Engineer: The target is a metal-dependent hydrolase from Actinomycetes: MTTWRVATFNIRHGQGPDSRVDLARTAREIRQLDADVIGLQEVDQGFGPRSAHEDQPARLAAMLGMRVCFGAALDLPPPLAGAPRRRYGLALLTRHTILAHTLHLLPVPPDDAPPPEPRGMLHARVRCAGGQELDVLVTHLDNASTMHRTAQVQGILRRTRDLEGPAVLMGDMNAGPTAPELAALATAGWRDTACNASRDGGDPLRPSLSQRIGAAMAWLRTRGGATHPARFPLRRIDSLWISGDIENGPPVVAPRGASDHRPVSVTLCTPPTDTPGDRSGNRADRRPQRDGLD

The starting design is a 78-residue minibinder: MLTPSQRRALERARRVGPNATPRHRREFRQELRRFAEAGEVQALMAALSPEDQRLVRRKVKRVLGDSSMARVYMEAAA

How does it sit on the target?

Analyst: All structures and outcomes here come from computation, not measurement. Binder helix 2 lays R26, R29, Q30 and R33 along a proline-rich target loop, from A113 to P118, and binder L64 meets that loop at P116. Binder A36 rests on target L76. On helix 5, binder S68, R71 and V72 gather around target F47, while E75 forms a salt bridge with target R86. This design is our first reference.

Engineer: What does R33F/V63N do to the binder?

Analyst: It ranks better and becomes the reference. R33 lay against target P114 and P118, whereas F33 contacts P115, P116 and E117. Binder R26 and R29 also gain contacts with this loop. On helix 4, V63 only grazed target P116, and N63 has no lasting contact. Aromatic rings suit prolines, so F33 may be the useful mutation, but the two are not separated.

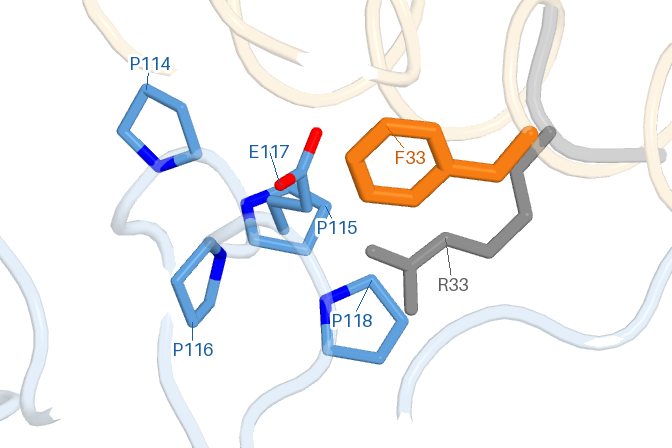
R33F is shown beside target P114 to P118, with the old side chain gray, the new one orange and target residues blue. Throughout, dashed lines are the polar contacts of just the one model drawn; some don't hold up in repeat predictions, and the text doesn't count them.

Engineer: And S68P/E75D, on helix 5?

Analyst: Predicted affinity is higher, so the reference now carries R33F/V63N/S68P/E75D. P68 gives up serine's hydrogen bonds to target R50 and E117, but sits against F47, Y88 and E117, plausibly a good setting for a compact ring. D75 keeps target P49 and the R86 salt bridge, losing a hydrogen bond to the R50 backbone. Along the proline-rich loop, binder F33, L64 and S67 gain contacts, while R26 and R29 lose their recent gains.

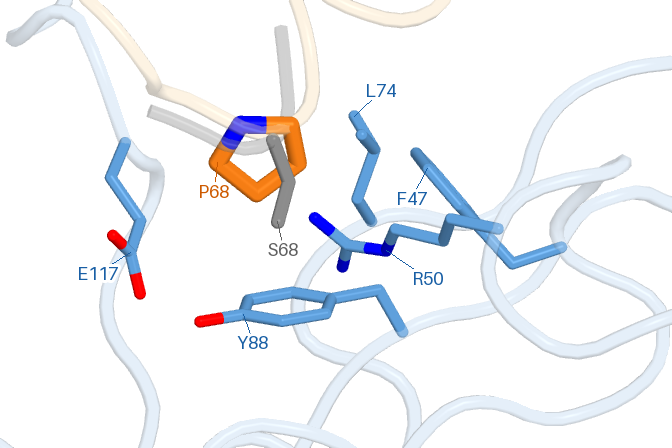
S68P is shown with target F47, R50, L74, Y88 and E117.

Engineer: How about F33L/E37D, on helix 2?

Analyst: It ranks far worse, and no reliable binding pose emerges. In the reference, F33 lies on target P114 and P118, while E37 only brushes L76 and P77. Leucine may cover the prolines less well than a flat ring, though E37D could contribute.

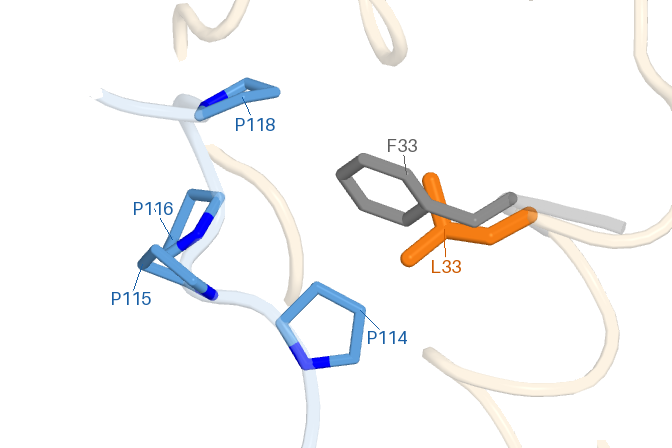
F33L is overlaid on the reference pose near target P114, P115, P116 and P118.

Engineer: What about F33R/A76R?

Analyst: This mutant is predicted to bind worse. R33 trades packing against target P114 and P118 for a hydrogen bond to the P115 backbone. Binder position 76, in a loop, makes no stable contact as either residue. The lost packing may matter, but neither mutation can be blamed alone.

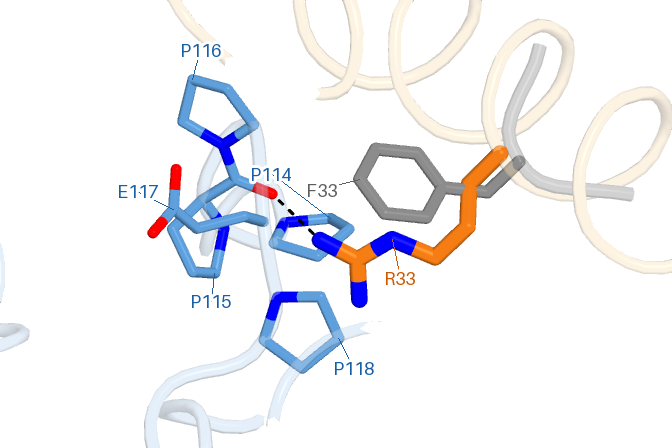
F33R is shown beside target P114 to P118.

Engineer: And E37R/M69S?

Analyst: The pair is predicted to be harmless, ranking about the same, and is not carried forward. Binder position 37 still only skims target L76 and P77. On helix 5, S69 replaces methionine's faint contacts with a hydrogen bond to target E117. Binder R26 and R29 gain loop contacts while F33, L64 and S67 lose some, so the changes may cancel.

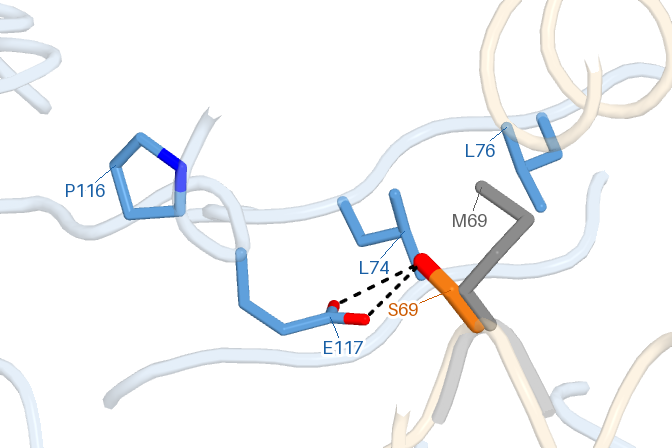
M69S is shown with target L74, L76, P116 and E117.

Engineer: How does R71F/D75L fare?

Analyst: Predicted affinity is far lower, with no convincing placement on the target. On helix 5, R71 leaned on target F47, and D75 met P49 and paired with R86. Leucine cannot form that salt bridge, and phenylalanine may fit less easily than a flexible arginine.

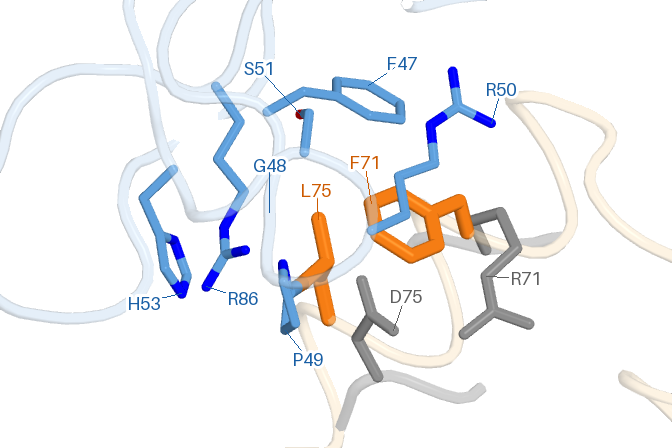
R71F and D75L are shown with target residues including F47, P49, R50 and R86.

Engineer: What happens with F33E/E37T?

Analyst: It is expected to be a much weaker binder, and its pose is uncertain. A charged glutamate is probably a poor substitute for the ring against target P114 and P118. Binder E37 had little contact to lose, though its mutation cannot be cleared.

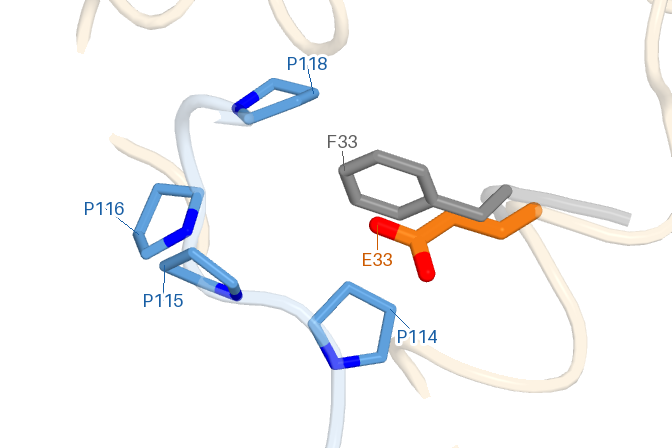
F33E is overlaid on the reference pose near target P114, P115, P116 and P118.

Engineer: And S67W/V72Y?

Analyst: This ranks far worse, without a dependable pose. S67, in the binder loop before helix 5, touched target P116 and hydrogen-bonded to its backbone. V72 fitted against target F47 and R86. Both are small residues close to the target, so large aromatics may crowd the interface.

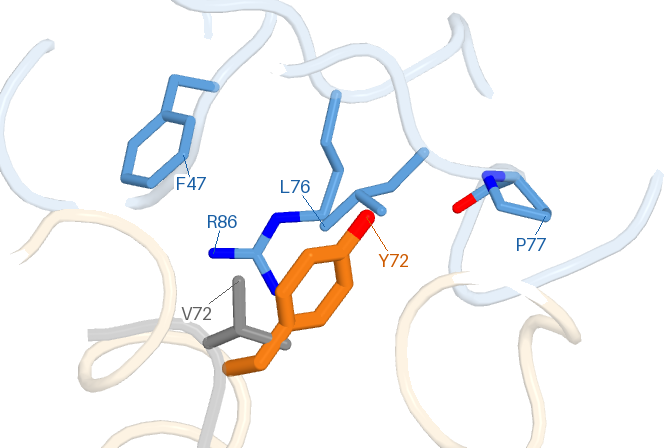
V72Y is overlaid on the reference pose near target F47, L76, P77 and R86.

Engineer: What about F33R/D75E, which restores two starting residues?

Analyst: It is predicted to bind far worse. R33 hydrogen-bonds to the target P115 backbone and touches P118, and E75 retains target P49 and the R86 salt bridge. However, binder R71 and V72 both lose target F47, and V72 also loses R86. Perhaps the longer acid holds its bridge at the cost of shifting helix 5.

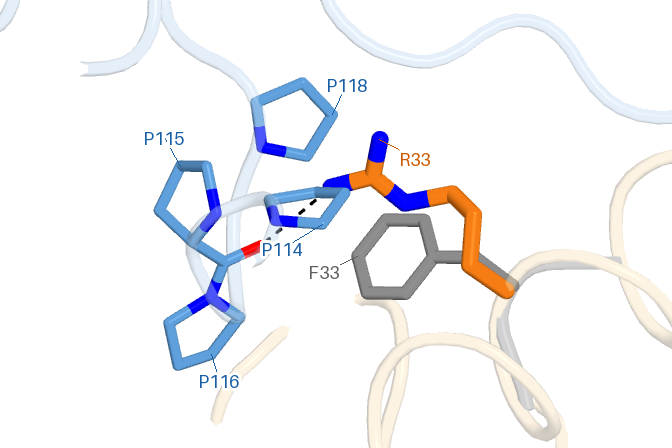
F33R is shown with target P114, P115, P116 and P118.

Engineer: How does L64V/V72D compare?

Analyst: The pair is predicted to be very harmful, leaving no trustworthy pose. Valine shortens the helix 4 side chain that reached target P116. Aspartate puts a charge where V72 met target F47, which is probably costly even with target R86 nearby.

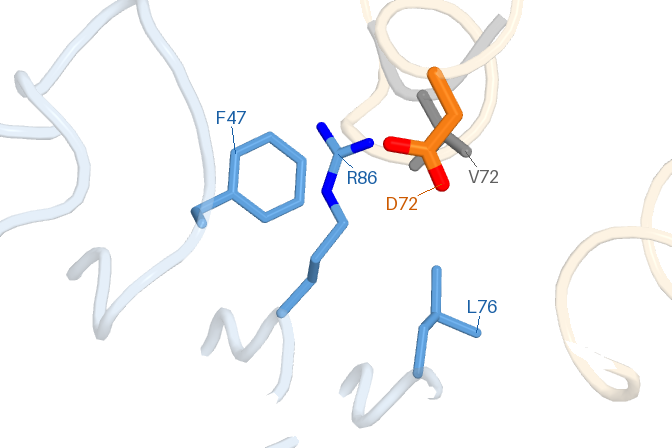
V72D is overlaid on the reference pose near target F47, L76 and R86.

Engineer: And R29L/N63R?

Analyst: It ranks far worse and cannot be placed reliably. R29 on helix 2 rested on target P116, which N63 on helix 4 hardly reached. Leucine may lack the necessary length, but these contacts do not readily explain so large a drop.

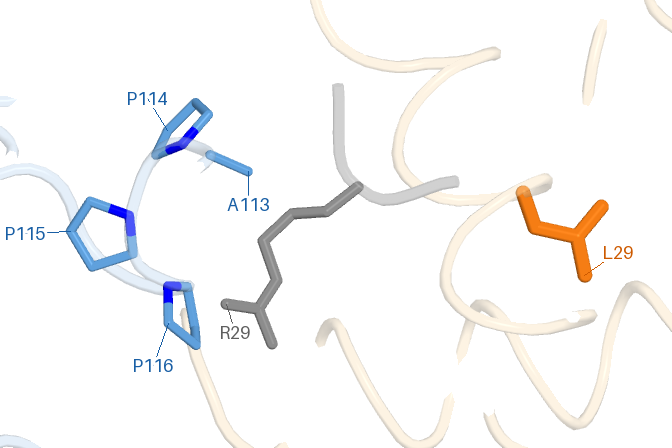
R29L is overlaid on the reference pose near target A113 to P116.

Engineer: What does R26W/P68V do?

Analyst: Predicted affinity is lower. W26 keeps target A113 but loses D112, an acid that plausibly favors arginine. V68 retains proline's partners and adds target L74, and binder R29 picks up target P114. Extra contacts therefore need not mean a better design.

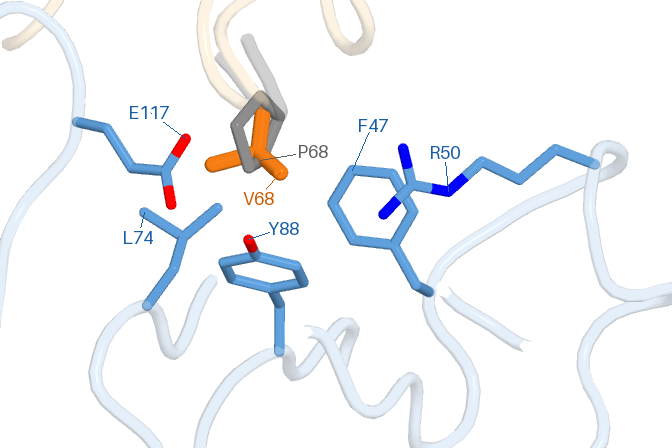
P68V is shown with target F47, R50, L74, Y88 and E117.

Engineer: And F33R/R71Q?

Analyst: It ranks about the same, and the reference stays. R33 again exchanges proline packing for a hydrogen bond to the target P115 backbone, while Q71 still lies on target F47. Binder Q30 gains target P114, and binder P68 gains target L74, which may compensate. So F33 is not indispensable, and how arginine fares there seems to depend on the accompanying mutation.

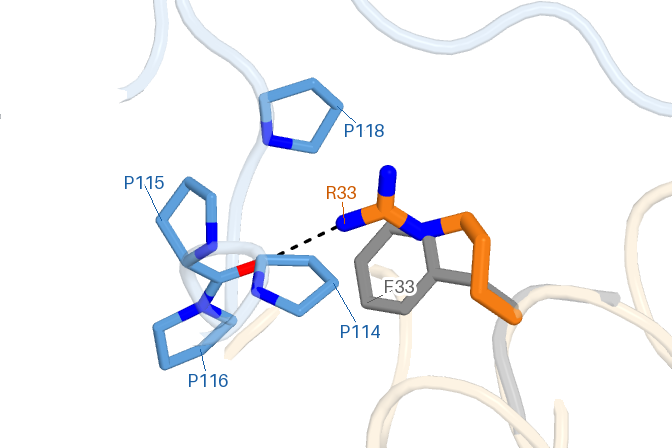
F33R is shown near target P114, P115, P116 and P118.

Engineer: How about R26H/A38V, both on helix 2?

Analyst: This mutant is expected to be a far weaker binder, with its pose unresolved. R26 lay against target D112 and A113, and histidine is shorter and mostly uncharged. A38 scarcely met target P77, but a branched valine could disturb the helix.

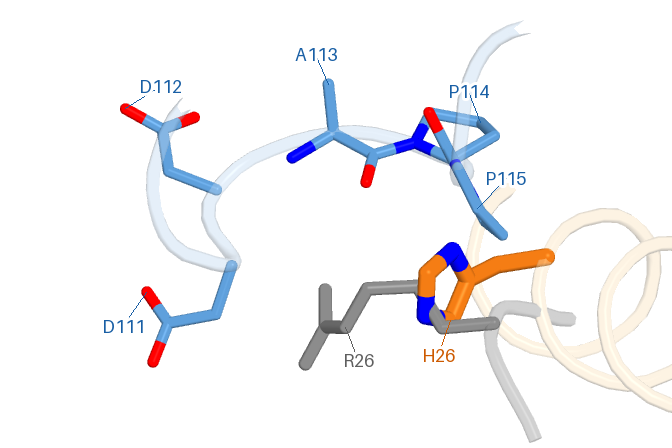
R26H is shown beside target D111 to P115.

Engineer: What about F33N/P68Y?

Analyst: It ranks far worse, and no credible pose is found. Both main patches change together. Asparagine offers little nonpolar surface to target P114 and P118, and tyrosine may be too large for proline's place against target F47, Y88 and E117.

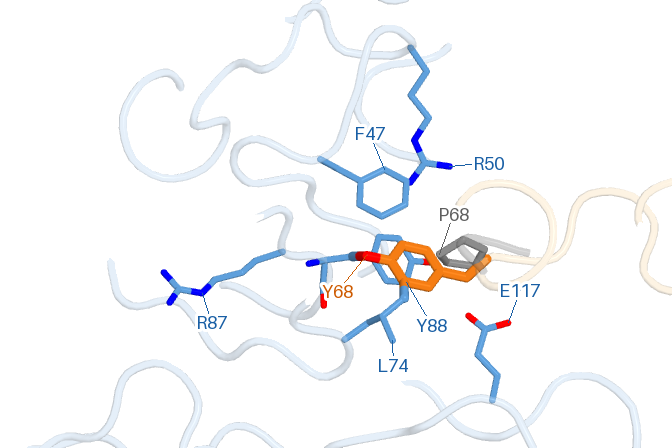
P68Y is shown with target F47, R50, L74, R87, Y88 and E117.

Engineer: And R29I/G39N?

Analyst: Predicted binding is much worse, with no clear pose. R29 contacted target P116, while G39, in the loop after helix 2, only grazed target P77. As with R29L, a shorter hydrophobic residue may not replace arginine, although losing glycine could also strain the binder's turn.

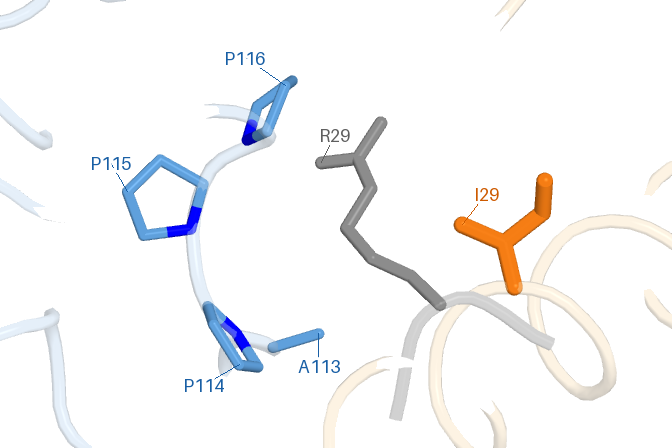
R29I is overlaid on the reference pose near target A113 to P116.

Engineer: How does P68A/V72L fare?

Analyst: It is predicted to be harmful. A68 keeps target F47 and Y88, and its backbone hydrogen-bonds to E117. L72 keeps target F47 and R86 and adds L76. Yet binder D75 loses its salt bridge to R86, possibly because the larger leucine nudges that arginine aside.

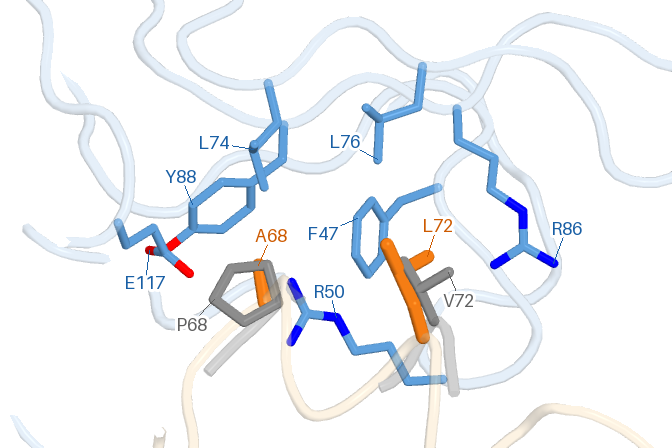
P68A and V72L are shown with target residues including F47, L76, R86, Y88 and E117.

Engineer: Which design is best overall?

Analyst: The reference carrying R33F/V63N/S68P/E75D, which ranks far better than the start and has a confidently predicted interface: MLTPSQRRALERARRVGPNATPRHRREFRQELFRFAEAGEVQALMAALSPEDQRLVRRKVKRNLGDSPMARVYMDAAA

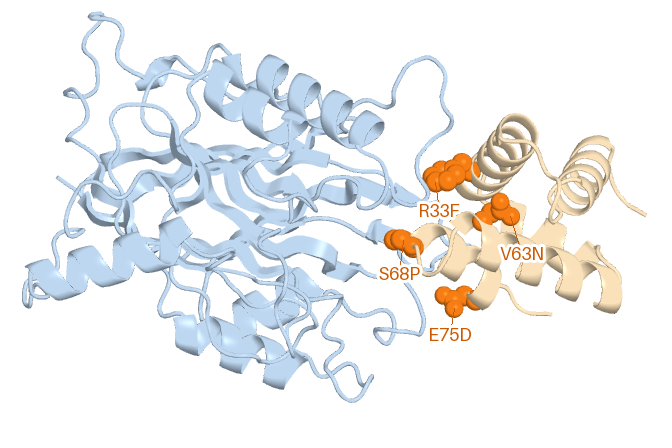
The whole final complex is shown with the target pale blue, the binder pale orange and side chains that differ from the start as orange spheres.

Engineer: What does this target want from a binder?

Analyst: The predictions favor covering two patches. Along the target's proline-rich loop, they favor binder F33 on P114 and P118, with arginine a workable alternative only alongside Q71. They also favor a long, positive R26 near target D112, and R29, a nonpolar L64 and a small, hydrogen-bonding S67 around target P116.

At target F47, Y88 and R86, they favor a compact binder P68, a small nonpolar V72, a flexible arginine or glutamine at 71, and a short acid at 75 for the salt bridge.

They disfavor mutants with bulky aromatics at binder positions 67, 68, 71 or 72, an acid at 72, leucine at 75, aliphatic residues at 29, or leucine, glutamate or asparagine at 33. Because the mutations all come in pairs, each preference at a single position remains an inference.